# Side-chain changes in a nanobody designed against a WYL domain-containing protein

Target, a WYL domain-containing protein: MYQKFVQAINQKKLVLLKFDSYEKGVISRTCVPFDFGPSRKYKDGQDRYHFYDLDSPSSNHNLSILPSQIIDIKILDKSFEPKNYVTWNPIRWFLKRDWGAYS

Starting nanobody (VHH): QVQLQESGGGLVQPGGSLRLSCAASGRTLSDYKVSWFRQAPGKEREFVAVALLSSGSAFYADSVQGRFTVSRDDAKNTVYLQMNSLKPEDTAVYYCAISDVSRPVRRPDYWGQGTQVTVSS

Modelled complex:
Amino acid sequence: MYQKFVQAINQKKLVLLKFDSYEKGVISRTCVPFDFGPSRKYKDGQDRYHFYDLDSPSSNHNLSILPSQIIDIKILDKSFEPKNYVTWNPIRWFLKRDWGAYS
Amino acid sequence: QVQLQESGGGLVQPGGSLRLSCAASGRTLSDYKVSWFRQAPGKEREFVAVALLSSGSAFYADSVQGRFTVSRDDAKNTVYLQMNSLKPEDTAVYYCAISDVSRPVRRPDYWGQGTQVTVSS
């Protein structure tokens, strides 16, 4: 799981994420893999996988989930360009990557 | 150039059912996420449902969960929205829309023309 996630970040590939959502049960979402580390939202110091959820029906695309919630991550044969999803500044990643200006 | 055409709208009584169709020309729908939106008079367009790629799943707005079902017929290049247990608040113009896999479902690449659904006794 972790190795696939890091691979997708380095290759700039979309992922199909299957996970146990607290509100919706087991669902799948097409995502941009962002990072692994503590969440600003949950304030519990636990490491989470962070994604941009392309399939979100709302304007909130942030998806941060505990490792225990993940059932599967599949790397898709579709690349993404970080500039289309990384819209904040400054950019601070826990996982090192080579995304050019968005590293 | 893609063209999307919705059909199957009409007038139906509360509790009734309708099936909407979205047919495409110029594009193969199995390559796209296909979503349904609706817009009631005086309201903003809202997300209803999405059929992910042909091997993917579907997602629904909370207001229609359990009543509406999306399905694909890739052989006919058509996506359906089955609407059951219709309520007056479902009255709207319904649009189909398509998105590349890398496109957020709320920002589709192409929109259809819309079909009117009216739920009234």
């Amino acid at each position: 799981m972790y190795q696939k996630f890091v691979q997708a970040i380095n290759q700039k590939k979309l992922v199909l994420l299957k996970f146990d959502s607290y509100e919706k049960g087991v669902i799948s979402r097409t995502c941009v893999p962002f990072d692994f580390g503590p969440s600003r939202k949950y304030k519990d110091g636990q490491d989470r996988y962070h994604f941009y959820d392309l399939d979100s029906p709302s304007s909130n695309h942030n998806l941060s989930i505990l490792p225990s919630q993940i059932i599967d991550i599949k790397i898709l044969d579709k690349s993404f360009e970080p500039k289309n999803y990384v819209t904040w500044n400054p950019i601070r990643w826990f996982l090192k990557r080579d995304w050019g200006a968005y590293s | 150039q893609v063209q999307l055409q919705e059909s199957g709208g009409g007038l139906v009584q509360p509790g009734g059912s309708l099936r909407l169709s979205c047919a495409a020309s110029g594009r193969t729908l199995s390559d796209y996420k296909v979503s349904w939106f609706r817009q009631a008079p005086g309201k903003e367009r809202e997300f209803v449902a999405v059929a992910l790629l042909s091997s993917g799943s579907a997602f629904y707005a909370d207001s229609v969960q359990g009543r509406f079902t999306v399905s694909r017929d890739d052989a006919k290049n058509t996506v359906y929205l089955q609407m059951n247990s219709l309520k007056p608040e479902d009255t709207a113009v319904y649009y189909c829309a398509i998105s590349d896999v890398s496109r957020p479902v709320r920002r589709p690449d192409y929109w259809g023309q819309g079909t009117q659904v009216t739920v009234s006794s």

The site centres on the target loop from Leu54 to His61, flanked by strand residues Ile27 to Thr30 and Tyr52 and by a patch that includes Leu14, Lys78 and Tyr85. The binder approaches mainly through CDR3, with support from CDR1, CDR2 and framework Phe47. Residues are numbered sequentially along each chain, not by an antibody scheme.

All structures and binding effects described here are computed, not measured. Each trial alters the parent sequence, meaning the best design up to that point.

## Trial 1: Arg106 to Ser and Arg107 to Gln

The binder with Arg106 to Ser and Arg107 to Gln is a stronger predicted hit than the starting sequence. In CDR3, Arg106 lies against target Pro57 and Ser58 and hydrogen-bonds to the Pro57 backbone, while Arg107 bonds to target Tyr52. Ser106 stays against Pro57 and bonds to target His61, which Gln107 only grazes. Binder Lys33 gains a bond to the target Leu54 backbone, although binder Asp100 loses its salt bridge to target Lys78. Smaller, neutral residues may let CDR3 settle better. Both changes are carried forward.

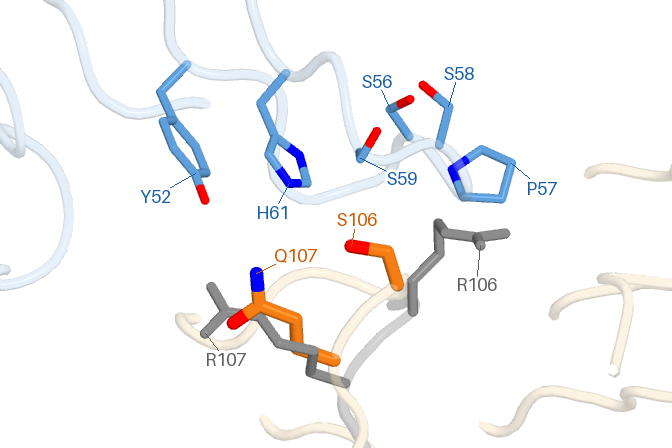
Arg106 to Ser and Arg107 to Gln near target Tyr52, Pro57, Ser58 and His61, with old side chains gray, new ones orange and target residues blue. Each close-up shows one of several predicted models, with close polar atoms joined by dashes; the text counts only contacts that most of the models share.

## Trial 2: Phe59 to Trp

When Phe59 to Trp is introduced into the parent sequence, predicted binding declines sharply. In this parent, CDR2 Phe59 rests against target Lys24 and Pro57. The variant cannot be placed reliably, perhaps because the larger indole does not fit.

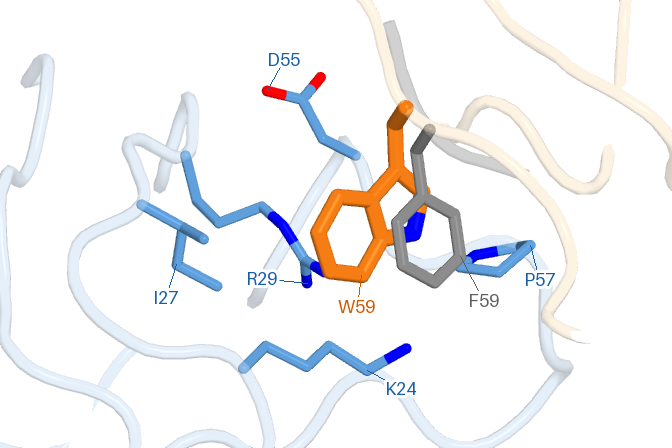
Phe59 to Trp with target Lys24, Ile27, Arg29 and Pro57.

## Trial 3: Pro104 to Gly and Val105 to Ile

Pro104 to Gly and Val105 to Ile, placed in the parent sequence, shift predicted binding very unfavorably. In CDR3, Pro104 contacts target Tyr52, Leu54 and His61, while Val105 pairs its backbone with target Leu54 and touches Asp55 and Pro57. No dependable binding mode emerges for the variant. Glycine may loosen the loop, or isoleucine may crowd it.

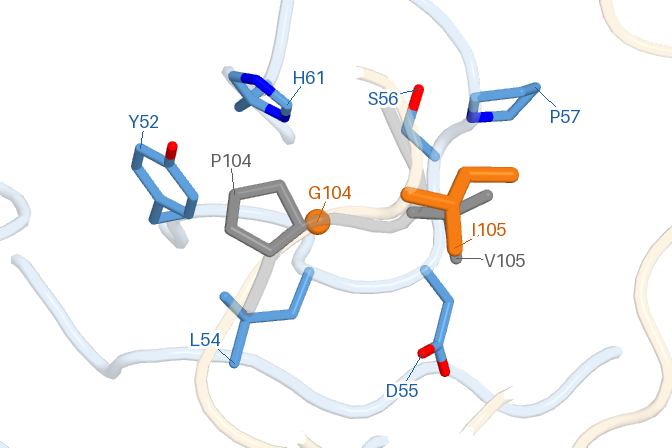
Pro104 to Gly and Val105 to Ile, overlaid on the earlier pose, near target Tyr52, Leu54, Pro57 and His61.

## Trial 4: Ser102 to Tyr

With Ser102 to Tyr, predicted affinity is greatly improved. Ser102 in CDR3 offers only a hydrogen bond from its backbone to target Tyr85. Tyrosine keeps this, lies against target Leu14, Lys78, Ser79 and Phe80, and bonds to the Ser79 backbone. The ring probably covers nonpolar surface that serine cannot reach, outweighing the lost contact between binder Val101 and target Lys78. The change is carried forward.

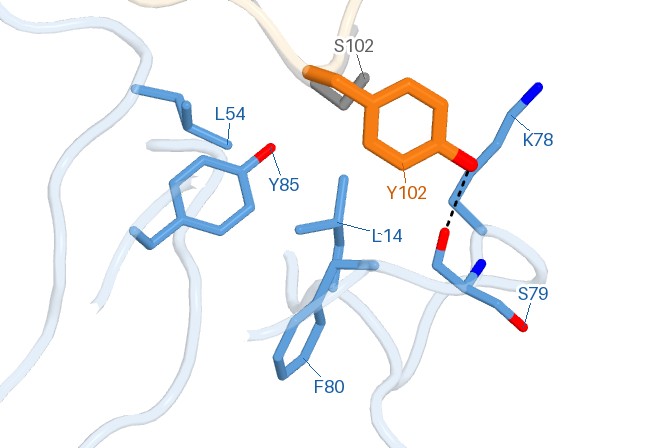
Ser102 to Tyr with target Leu14, Lys78, Ser79, Phe80 and Tyr85.

## Trial 5: Leu52 to Val and Val101 to Ile

Leu52 to Val with Val101 to Ile is predicted to bind more tightly than the parent sequence. CDR2 position 52 touches target Asp55 with either residue. In CDR3, Val101 meets only target Leu14, whereas the longer isoleucine also reaches Thr30 and Lys78. Binder Ser55 gains contact with target Leu16, and binder Pro104 leaves target Leu54. Fuller packing at 101 is a plausible cause, though it is not isolated. Both changes are carried forward.

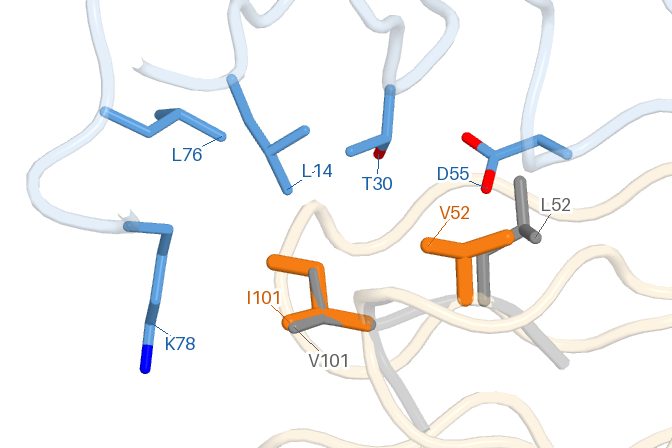
Leu52 to Val and Val101 to Ile with target Leu14, Thr30, Asp55 and Lys78.

## Trial 6: Tyr102 to Phe and Pro104 to Ile

The binder with Tyr102 to Phe and Pro104 to Ile is a far weaker predicted hit than the parent sequence. The nanobody shifts, taking residue 102 from the target Leu14 patch to Trp93 and Phe94. Ile104 finds no stable partner where proline touches target His61, and binder Val105 loses its backbone pairing with target Leu54. This trial alone cannot assign the loss to either change.

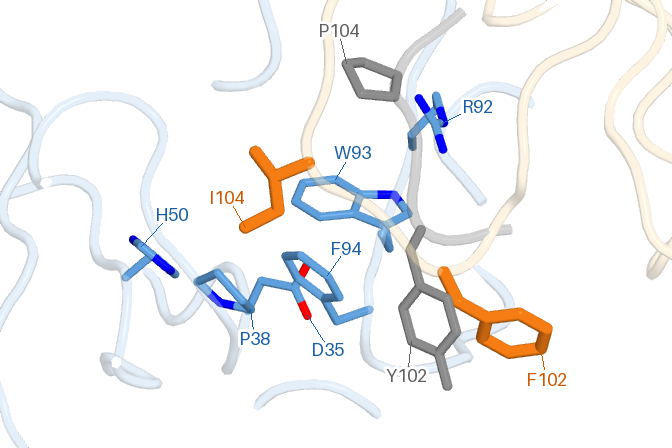
Tyr102 to Phe and Pro104 to Ile, with the old binder overlaid on the new pose, near target Arg92, Trp93 and Phe94.

## Trial 7: Ser57 to Leu

When Ser57 to Leu is introduced, modelled binding declines steeply. Ser57 in CDR2 only brushes target Ser28, and leucine makes fuller contact. However, binder Phe59 leaves target Ile27 and meets Asp55, suggesting that the added bulk displaces a more useful neighbor.

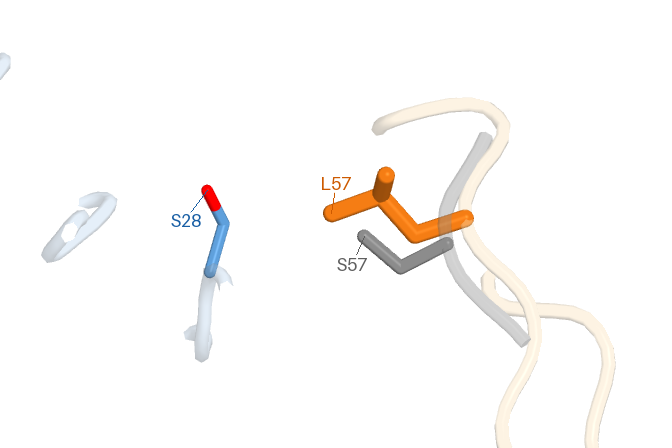
Ser57 to Leu beside target Ser28.

## Trial 8: Phe59 to Tyr and Tyr102 to His

Phe59 to Tyr and Tyr102 to His together shift computed binding very unfavorably. Tyr59 retains the ring contacts with target Ile27 and Arg29 and adds a bond to the Ser28 backbone. His102 keeps the hydrogen bonds and target Phe80, but no longer covers Leu14, Lys78 or Ser79. The smaller, more polar ring may be responsible, though a cost from Tyr59 cannot be excluded.

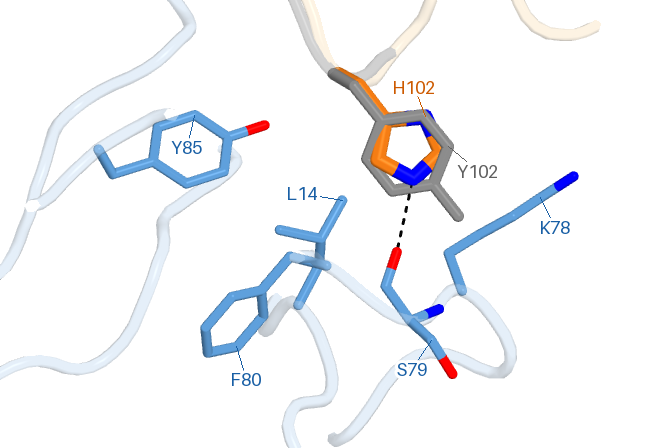
Tyr102 to His with target Leu14, Lys78, Ser79 and Phe80.

## Trial 9: Tyr102 to Glu and Ser106 to Arg

With Tyr102 to Glu and Ser106 to Arg, predicted affinity worsens. Glu102 trades the ring's contacts for a salt bridge to target Lys78. Arg106 engages target Pro57 and Ser58, which serine only skims in this parent, while binder Ile101 loses target Thr30. The new interactions apparently do not repay the lost aromatic packing.

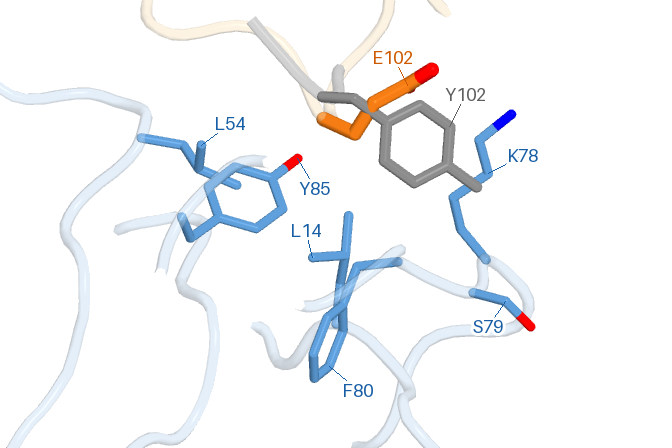
Tyr102 to Glu with target Leu14, Lys78, Phe80 and Tyr85.

## Trial 10: Ser55 to Arg and Tyr102 to Glu

Ser55 to Arg with Tyr102 to Glu is expected to bind far more loosely than the parent sequence. Ser55 in CDR2 sits against target Leu16, whereas arginine makes no lasting contact. Glu102 keeps only its backbone bond to target Tyr85, this time without a salt bridge. Both charged residues seem poorly matched to these leucine-bearing surfaces.

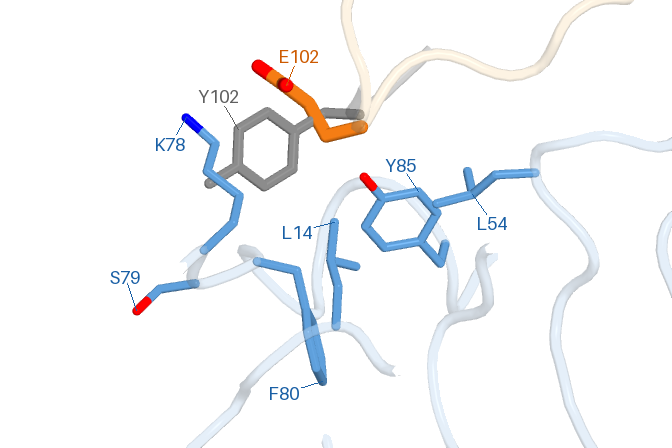
Tyr102 to Glu near target Lys78, Ser79, Phe80 and Tyr85.

## Trial 11: Arg103 to Tyr

The binder with Arg103 to Tyr is a weaker predicted hit than the parent sequence. Either residue at this CDR3 position merely grazes target Leu54, so the contacts do not explain the result.

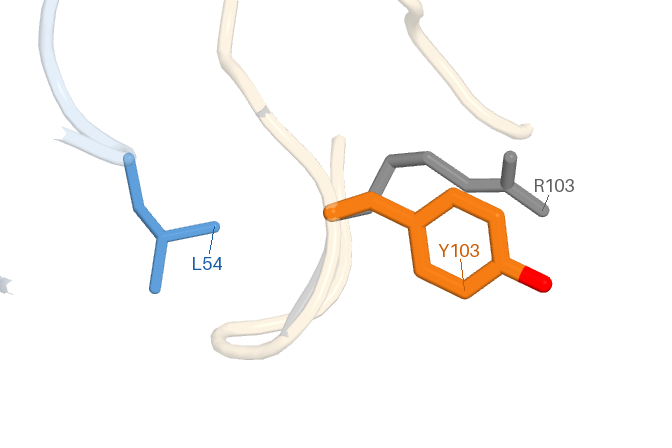
Arg103 to Tyr beside target Leu54.

## Trial 12: Ser55 to Ile and Tyr102 to Asn

When Ser55 to Ile and Tyr102 to Asn are introduced, predicted binding falls substantially. Ile55 preserves the contact with target Leu16, but Asn102 retains only the backbone bond to target Tyr85. Binder Val52 and Phe59 also lose target Asp55 and Ile27, respectively. Removal of the ring probably contributes.

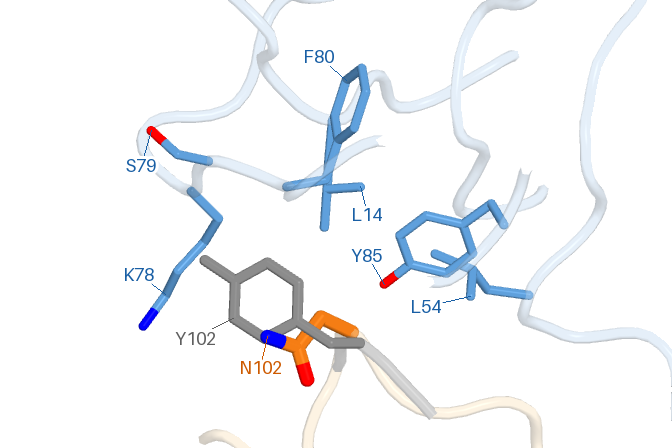
Tyr102 to Asn with target Leu14, Lys78, Phe80 and Tyr85.

## Trial 13: Lys33 to Gly

Lys33 to Gly, placed in the parent sequence, shifts predicted binding very unfavorably. Lys33 in CDR1 forms a salt bridge with target Asp55 and a hydrogen bond to the Leu54 backbone. Glycine can supply neither side-chain interaction, and the variant has no trustworthy placement. The lysine's charged amine probably anchors the binder to this loop.

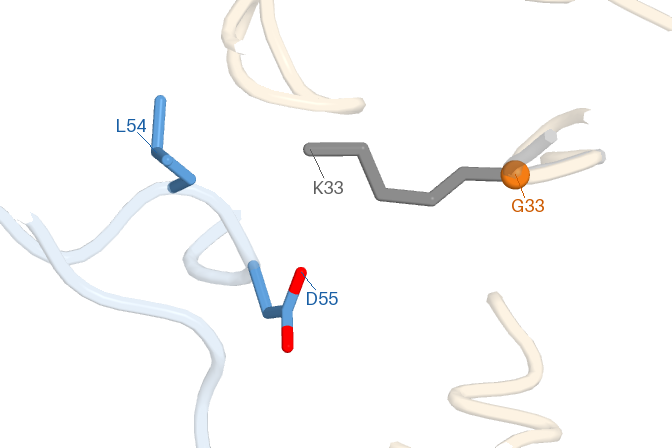
Lys33 to Gly, overlaid on the earlier pose, with target Leu54 and Asp55.

## Trial 14: Tyr102 to Thr and Pro104 to Leu

With Tyr102 to Thr and Pro104 to Leu, computed affinity is much worse. Thr102 keeps target Lys78 and Tyr85 but gives up Leu14, Ser79 and Phe80. Leu104 reaches target Tyr52 and Leu54 as well as His61. That wider reach seems unable to offset losing the aromatic ring, the proline's rigidity, or both.

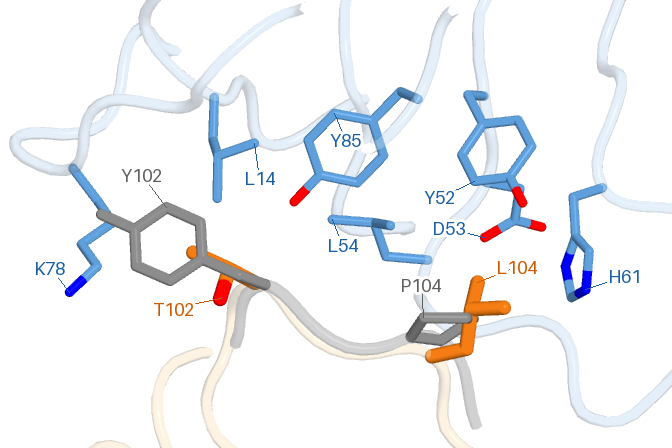
Tyr102 to Thr and Pro104 to Leu with target Tyr52, Leu54, His61 and Lys78.

## Trial 15: Ile101 to Val and Tyr102 to Ser

Ile101 to Val with Tyr102 to Ser is predicted to bind far more loosely than the parent sequence. Both restore starting residues. Val101 scarcely reaches target Leu14, Thr30 and Lys78, and Ser102 keeps only its backbone bond to target Tyr85. Binder Asp100 regains its salt bridge to target Lys78, which appears to be worth less than the lost packing.

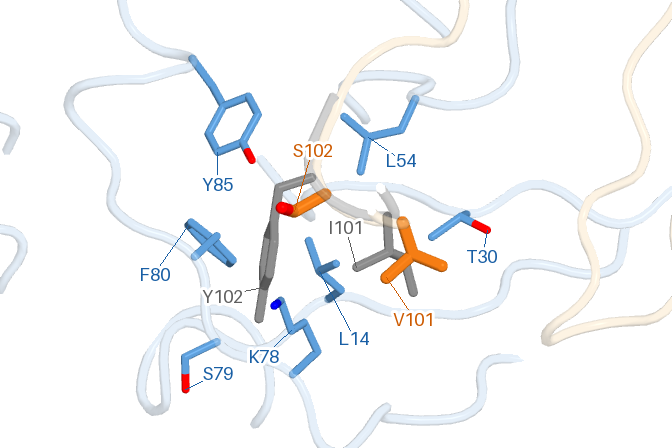
Ile101 to Val and Tyr102 to Ser with target Leu14, Thr30, Lys78 and Phe80.

## Trial 16: Phe59 to Asn and Pro104 to Leu

The binder with Phe59 to Asn and Pro104 to Leu is a much weaker predicted hit than the parent sequence. Asn59 hydrogen-bonds to target Arg29 and the Ser28 backbone but loses Ile27. Leu104 again adds target Tyr52 and Leu54, while binder Val52 and Val105 lose target Asp55 and Pro57, respectively. Either change may unsettle the surrounding fit.

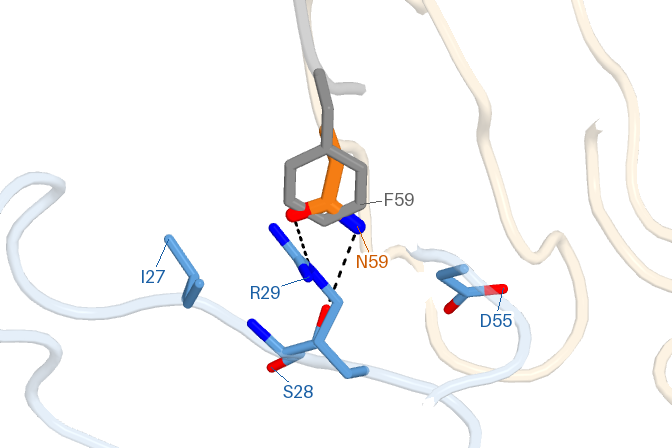
Phe59 to Asn with target Ile27, Ser28 and Arg29.

## Trial 17: Phe59 to Pro and Arg103 to Lys

When Phe59 to Pro and Arg103 to Lys are introduced, modelled binding drops sharply. No reliable complex is obtained. Proline removes the aromatic ring lying on target Ile27 and Arg29 and may distort the backbone. Arg103 only skims target Leu54, but trial 11 suggests that its replacement could also matter.

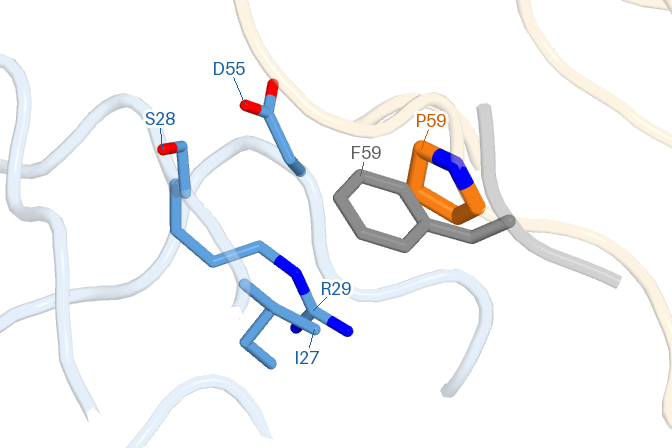
Phe59 to Pro with target Ile27, Arg29 and Asp55.

## Trial 18: Tyr102 to Phe

Tyr102 to Phe, placed in the parent sequence, leaves predicted binding about where it was. Phenylalanine covers target Leu14, Lys78, Ser79 and Phe80 and keeps the backbone bond to Tyr85, losing only the bond to Ser79. The ring therefore seems to matter more than the hydroxyl, which points to Ile104, alone or in combination, as the problem in trial 6. The parent sequence retains tyrosine.

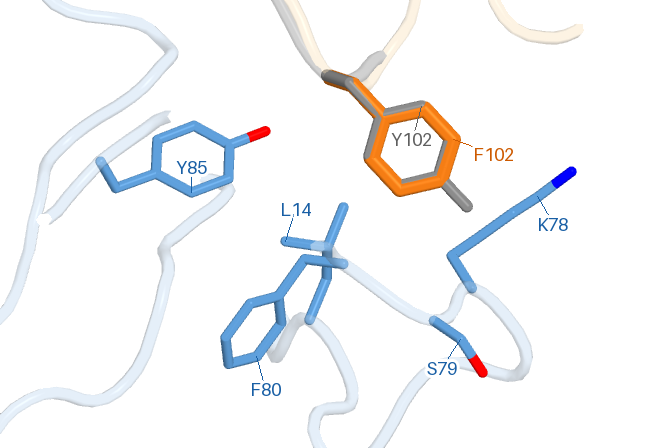
Tyr102 to Phe with target Leu14, Lys78, Ser79 and Phe80.

## Trial 19: Phe59 to Tyr and Pro104 to Ala

With Phe59 to Tyr and Pro104 to Ala, predicted affinity worsens greatly. Tyr59 holds target Arg29 but loses Ile27, and Ala104 replaces proline's contact with target His61 by glancing approaches to Tyr52, Leu54 and His61. Thinner packing at either position could account for the loss.

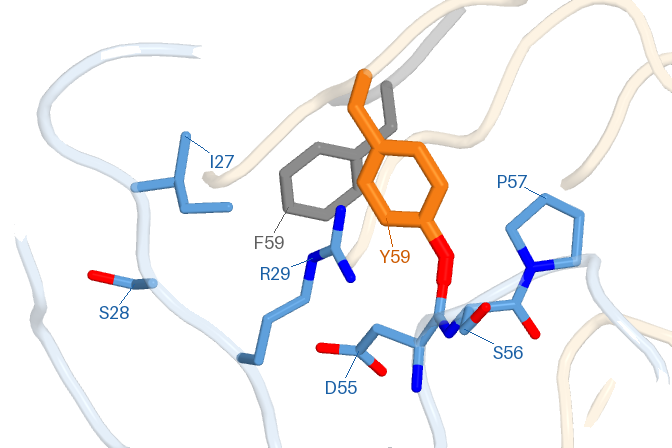
Phe59 to Tyr with target Ile27, Ser28, Arg29 and Asp55.

## The final design and what the target favors

The best design is that of trial 5, which is predicted to bind far better than the starting nanobody. It carries Leu52 to Val, Val101 to Ile, Ser102 to Tyr, Arg106 to Ser and Arg107 to Gln.

Final sequence: QVQLQESGGGLVQPGGSLRLSCAASGRTLSDYKVSWFRQAPGKEREFVAVAVLSSGSAFYADSVQGRFTVSRDDAKNTVYLQMNSLKPEDTAVYYCAISDIYRPVSQPDYWGQGTQVTVSS

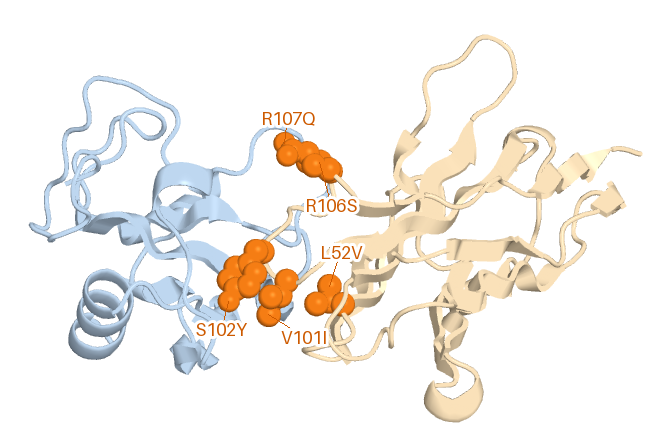
The final complex, with the target pale blue, the binder pale orange and side chains that differ from the start as orange spheres.

The predictions most clearly favor tyrosine or phenylalanine at binder position 102, covering target Leu14, Lys78 and Phe80. Every variant that replaces this ring with a smaller polar or charged residue fares worse, though each also carries another change. Ile101 with Val52, and Ser106 with Gln107, are favored as pairs.

They also favor keeping binder Lys33 for its charge against target Asp55, Phe59 on target Ile27 and Arg29, and Pro104 beside Val105, whose backbone pairs with target Leu54. Changes to avoid in the binder are tryptophan at 59, leucine at 57 and tyrosine at 103, and nothing supports enlarging Ser55. In these models, extra hydrogen bonds or salt bridges do not compensate for giving up aromatic packing.